# Side-chain replacements in a minibinder against a HutD-family protein

The target, a HutD-family protein from Alphaproteobacteria: MQIFRYADRSPMPWKNGQGTTTEIAAAPAGAGLEDFDWRLSIARMEADAPFSAFPGILRTLSVIEGSGLTLAVEGERPVTLDQDSAPHRFAADRPAEGRLLDGPVSNLNIMTRRTSCTHMMRRVRFQGELQVSVTGTLLVLCHTGGIGIGGASLGPLDCALIEDTEKAALHCSAASTVFLIDIFRD

The starting binder, 69 residues long: MKKEEFIEKAEEIVEKALEKGYSDIVANAFLNKIAPYAKKLKPDEDAEKFLEEIEKVDDEEEFKKLIGL

The site lies mostly on the target's β-strands. Binder helices 1 and 2 cover a hydrophobic patch formed by target Met120 and Phe184. Around it, the target presents Arg89, Arg122 and Arg125, along with accessible backbone at Gln131 and Ser133.

All structures and binding outcomes here are computed, and none comes from experiment. Each candidate is built on the template, the best design up to that point, and compared with it.

## N32Y

Binder Asn32, on helix 2, hydrogen-bonds to target Arg122 and the backbone of Gln131 and Ser133. With N32Y, the binder is predicted to hold the target far less firmly, and the starting design remains the template.

No reliable pose emerges, so the new contacts are unknown. A bulky ring probably cannot reproduce the way a small amide pairs with a strand's backbone.

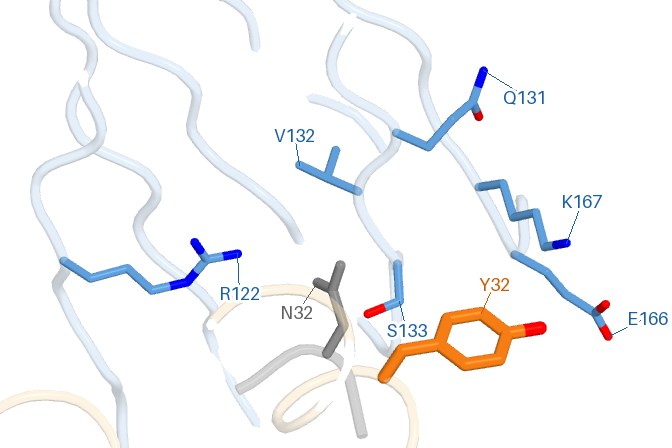
N32Y, with the old side chain in gray, the new one in orange, and target residues including Arg122, Gln131 and Ser133 in blue. Dashes in these pictures mark polar contacts in a single prediction; the text follows the consensus of the predictions, so the two can differ.

## E8D and D24I

Binder Glu8, on helix 1, rests against target Arg89, while binder Asp24, on helix 2, contacts target Val124 and hydrogen-bonds to the Arg125 backbone. This candidate's affinity is estimated to be far lower than the template's, and it is dropped.

The complex cannot be modelled with confidence. Isoleucine's side chain cannot hydrogen-bond, which is a plausible cause, but the shorter acid at position 8 may contribute.

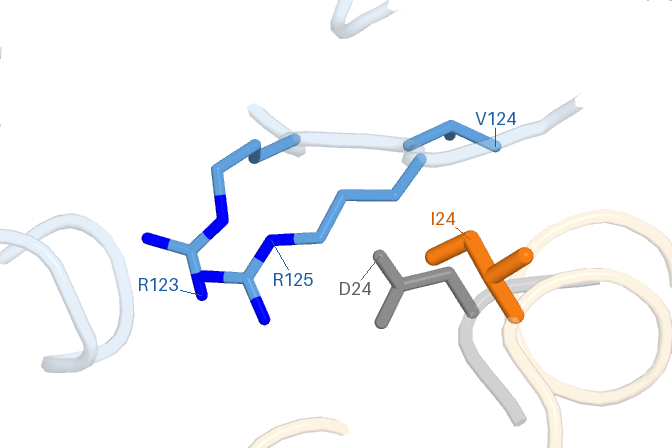
D24I laid onto the earlier design's pose, beside target Arg123, Val124 and Arg125.

## K39A

Binder Lys39, in the loop after helix 2, touches target Thr135 and Phe184 and hydrogen-bonds to the Thr135 backbone. The computed verdict on K39A is that it stabilizes binding, so it enters the template.

Ala39 keeps only the Phe184 contact, but the backbones of binder Asn28 and Asn32 gain hydrogen bonds to target Arg122 and Ser133, respectively. In this setting, the smaller residue may let helix 2 settle better against the strands.

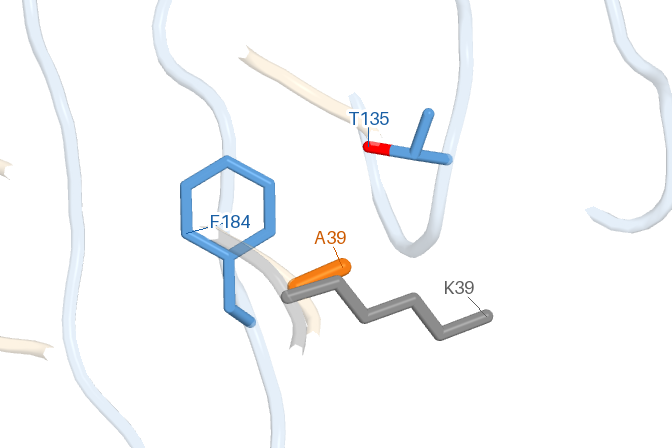
K39A beside target Thr135 and Phe184.

## K3N and E11K

On helix 1, binder Lys3 touches target Thr118, bonds to the Arg185 backbone and pairs with Asp186. Binder Glu11 forms a salt bridge with target Arg89. Taken together, K3N and E11K appear to disfavor binding in the prediction, and neither is kept.

Asn3 only grazes Thr118. Lys11 lies against Arg89, which loses its contact with binder Glu8. Turning a salt bridge into a meeting of positive charges is a likely cost, though the lost Lys3 contacts could also matter.

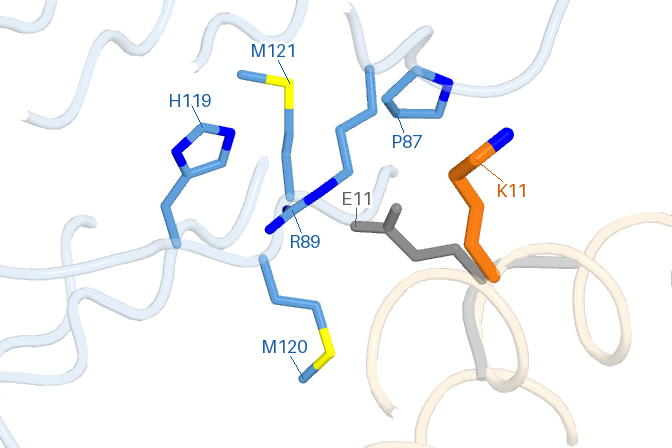
E11K near target Arg89, His119, Met120 and Met121.

## E15D and D24N

Binder Glu15, on helix 1, touches target Ala86, and binder Asp24 sits against target Val124 and Arg125. When E15D and D24N are made together, predicted binding worsens sharply, so the template stands.

The binder shifts position. Its Asn24 now meets target Asp84 and Ser85, its Asp15 brushes target His88, and the salt bridges to Arg89 and Asp186 disappear. Asp24's charge may help locate the binder among the target's arginines, although neither replacement is isolated here.

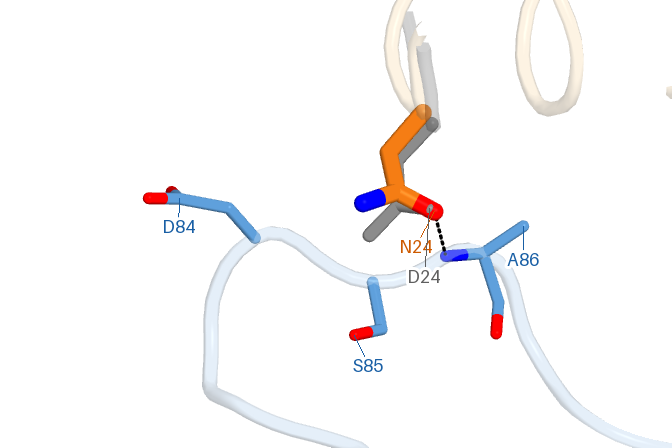
D24N with the old binder laid onto the new pose, beside target Asp84, Ser85 and Ala86.

## A35K and A38L

On helix 2, binder Ala35 scarcely reaches target Met120, Thr135 and Phe184, while binder Ala38 rests on Phe184. In terms of predicted binding, this candidate is improved, and it becomes the template.

Lys35 stretches over target Met120, bonds to the Ser133 backbone and forms a salt bridge with Asp182. Leu38 offers Phe184 a larger hydrophobic surface. Elsewhere, binder Ile25 and Asn28 gain contacts with target Phe126 and Leu130, while Asn28's bonds to Arg122 and Lys3's bridge to Asp186 are lost. Fuller coverage of the patch probably helps, but this candidate alone cannot divide the credit.

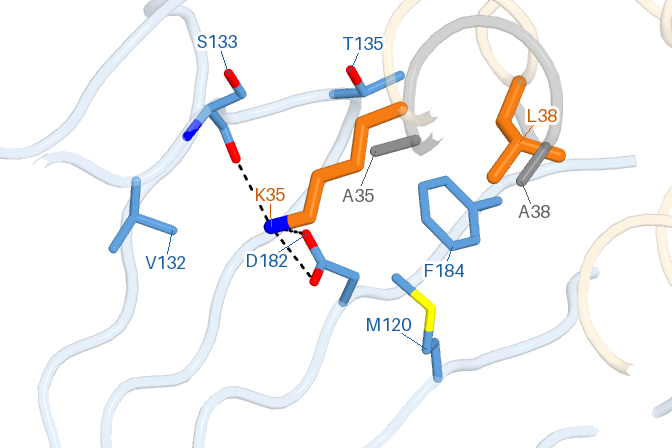
A35K and A38L with target Met120, Ser133, Asp182 and Phe184.

## P36E

Binder Pro36, late in helix 2, makes only glancing contact with target Thr135. With P36E, the binder is expected to hold the target less firmly, so proline stays.

Glu36 finds no lasting partner, and the backbone of binder Asn32 loses its bond to target Ser133. Proline may act indirectly, by shaping this end of the helix.

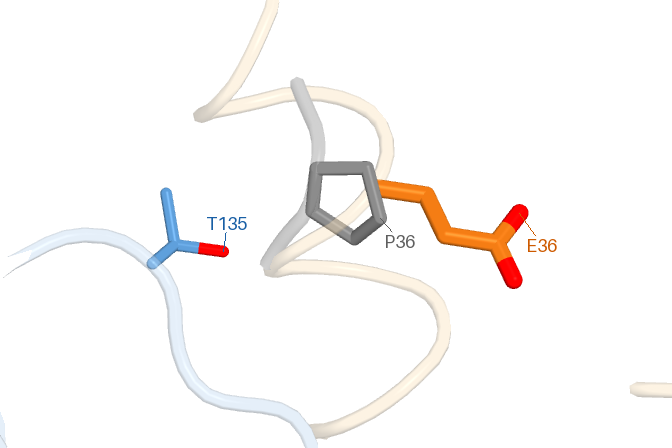
P36E beside target Thr135.

## K3D and K35E

Binder Lys3 contacts target Thr118 and the Arg185 backbone, while binder Lys35 engages target Met120, Ser133, Thr135 and Asp182. With both charges reversed, affinity is estimated to be far below the template's, and the candidate is discarded.

The pose moves and Asp3 has no stable contact. Glu35 hydrogen-bonds to Thr135 but sits close to the negative Asp182. Repulsion there is a likely cause, possibly compounded by the change at position 3.

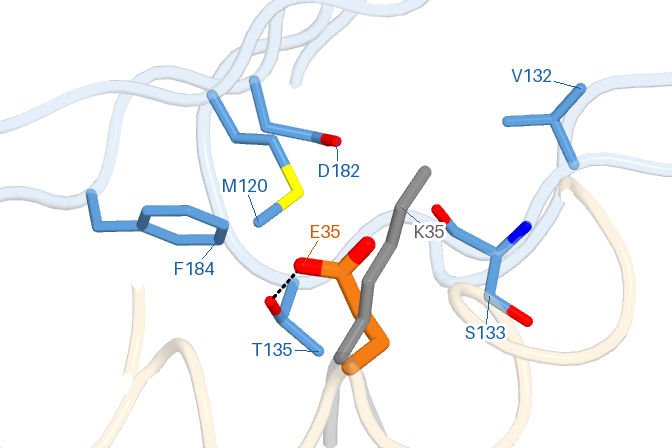
K35E among target Met120, Ser133, Thr135, Asp182 and Phe184.

## V14G and Y37I

Binder Val14, on helix 1, leans on target Arg122, whereas binder Tyr37, on helix 2, has no persistent target contact. The modelled verdict is that V14G with Y37I destabilizes binding, and neither is carried forward.

Neither new residue engages the target steadily. Binder Asp24 loses a salt bridge to target Arg125, and binder Ile25 leaves Phe126. Glycine removes packing and may loosen helix 1, while Y37I could disturb the binder's own fold.

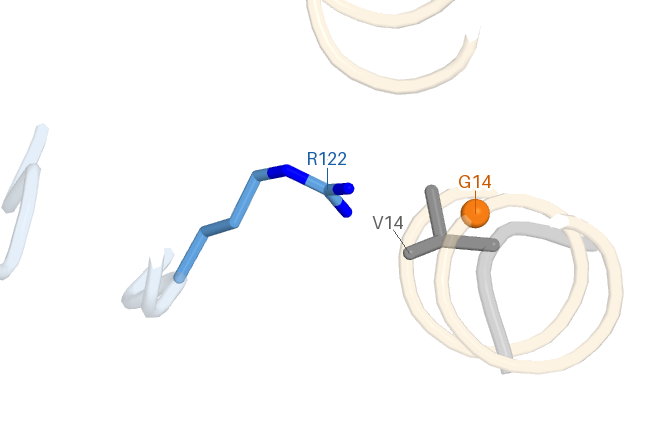
V14G beside target Arg122.

## D24N and L38W

Binder Asp24 forms salt bridges with target Arg122 and Arg125 in this template, and binder Leu38 lies on target Phe184. As a pair, D24N and L38W are predicted to disfavor binding strongly, so the template is retained.

Asn24 keeps the bond to the Arg125 backbone but forms no salt bridge. Trp38 still touches Phe184, while binder Lys35 comes away from target Met120. Lost charge, crowding by the large ring, or both could be responsible.

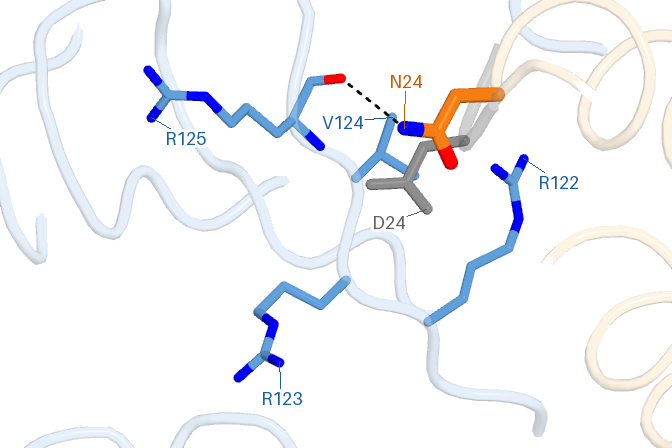
D24N with target Arg122, Val124 and Arg125.

## K35A and A39K

Binder Lys35 spans target Met120, Ser133 and Asp182, while binder Ala39 just brushes target Thr135. When K35A and A39K restore the starting residues, predicted binding holds at about the same level. The template does not change.

Ala35 makes little contact, but Lys39 touches Thr135 and pairs with target Glu166, which may compensate. This candidate differs from the starting design only by A38L yet roughly matches the template, which points to Leu38 as a contributor in its own right.

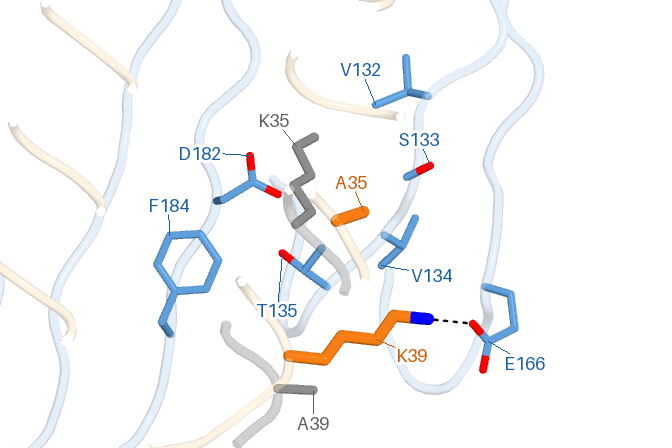
K35A and A39K with target Ser133, Thr135, Glu166 and Asp182.

## L41G and A47G

Binder Leu41, in the loop after helix 2, lightly touches target Asp186, and binder Ala47, on helix 3, has no regular target contact. Binding is computed to be improved in this candidate, and both glycines join the template.

Gly41 still only skims Asp186, and Gly47 remains outside the interface. The contacts do not explain the gain.

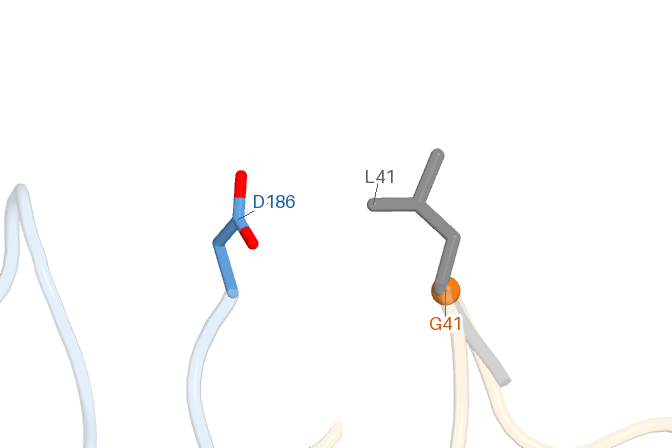
L41G beside target Asp186.

## N28W and P36N

On helix 2, binder Asn28 touches target Leu130 and bonds to the Gln131 backbone, while binder Pro36 grazes target Thr135. With N28W and P36N, the modelled binder holds the target far less firmly, and both are rejected.

Trp28 spreads over target Val124, Leu130, Val132 and Leu180 but lacks the backbone bond, and Asn36 scarcely meets Ser133. Binder Asp24 and Ile25 lose contacts along target Val124 to Phe126. The ring may displace its neighbours, though losing proline could also contribute, as P36E suggests.

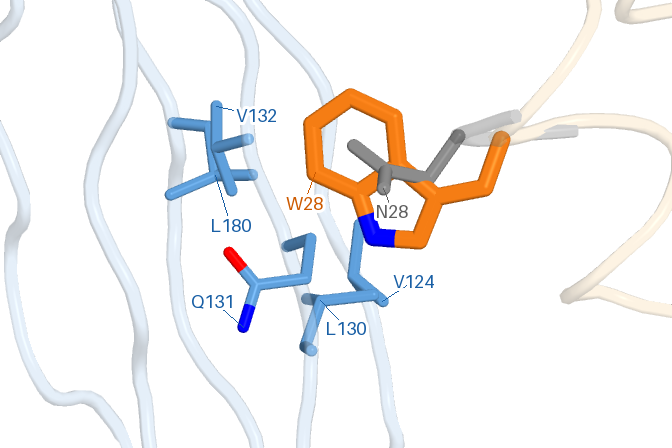
N28W among target Val124, Leu130, Gln131, Val132 and Leu180.

## K3I

Binder Lys3 hydrogen-bonds to the backbone of target Arg185. The K3I candidate's affinity is estimated to be close to that of the template, which keeps its lysine.

Ile3 rests against target Thr118 and Phe184, and binder Glu4 and Asn28 gain polar contacts with the target. These gains may offset the lost bond, suggesting that position 3 does not need a positive charge.

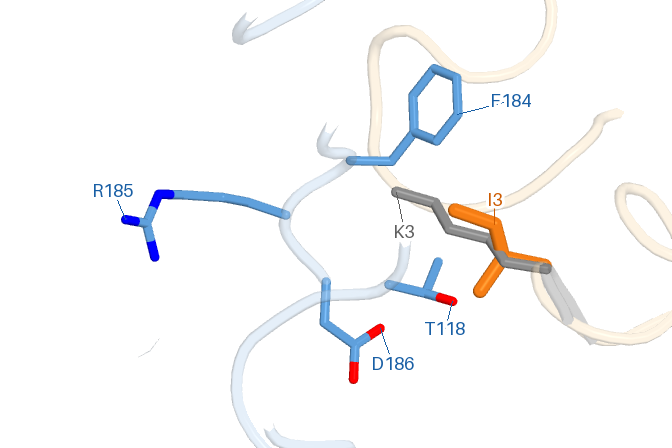
K3I with target Thr118, Phe184, Arg185 and Asp186.

## K35A and L38V

Binder Lys35 contacts target Met120, Ser133 and Asp182, and binder Leu38 covers target Phe184. The prediction classes K35A with L38V as destabilizing for binding, so neither is adopted.

Both smaller residues touch Phe184, but the Asp182 salt bridge is gone and binder Ile7 loses its Phe184 contact. Unlike the earlier K35A candidate, this one has neither Leu38 nor Lys39, which may be why it falls short.

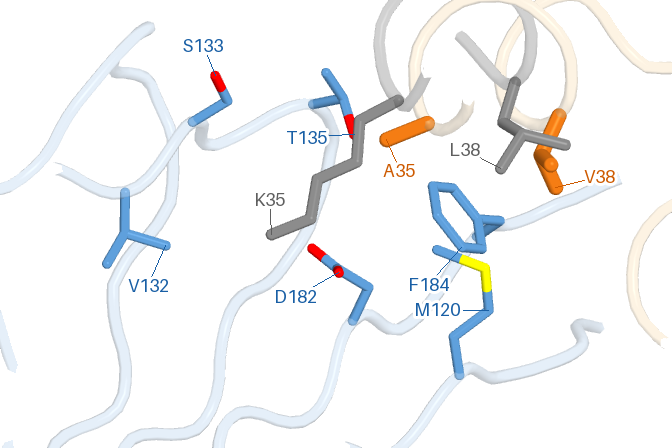
K35A and L38V with target Met120, Thr135, Asp182 and Phe184.

## N32H

Binder Asn32 lies against target Val132 and hydrogen-bonds to the backbone of Gln131 and Ser133, as well as the Ser133 side chain. Taken on its own, N32H is predicted to disfavor binding strongly, and asparagine stays.

His32 still bonds to Ser133 but loses the bonds to the target's backbone, and binder Ile25 leaves target Phe126. As with tyrosine, a ring seems unable to match the amide's geometry.

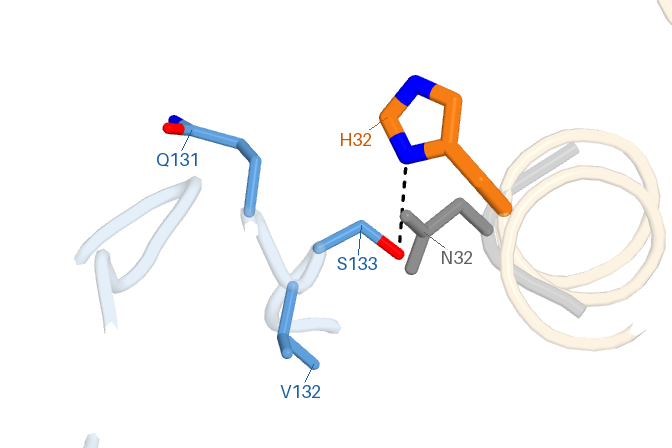
N32H beside target Gln131, Val132 and Ser133.

## The design with A35K, A38L, K39A, L41G and A47G

The best design overall, predicted to bind far better than the starting one: MKKEEFIEKAEEIVEKALEKGYSDIVANAFLNKIKPYLAKGKPDEDGEKFLEEIEKVDDEEEFKKLIGL

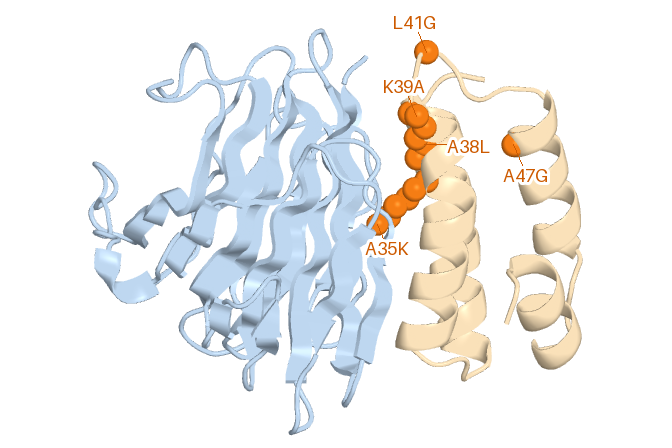
The final complex, with the target in pale blue, the binder in pale orange and the side chains that differ from the start as orange spheres.

## What this target wants from a binder

The predictions favor small polar side chains along the target's exposed backbone. Binder Asn32 is the clearest case, with Asn28 supported less directly. They also favor acids facing the target's arginines, with binder Asp24 at Arg125 and Glu11 at Arg89, although these positions are only ever changed alongside others.

Over target Met120 and Phe184, the favored design places the binder's aliphatic Ile7, Leu31 and Leu38, of which only Leu38 is tested. Binder Lys35 suits target Asp182, though alanine there is tolerated alongside Leu38 and Lys39. Binder Pro36 and probably Val14 are worth keeping, position 3 accepts lysine or isoleucine, and the glycines at 41 and 47 are favored as a pair for unclear reasons.

The predictions argue against rings at binder position 32. On the evidence of paired replacements, they also discourage tryptophan at 28 or 38, an uncharged residue at 24, and like charges facing target Arg89 or Asp182.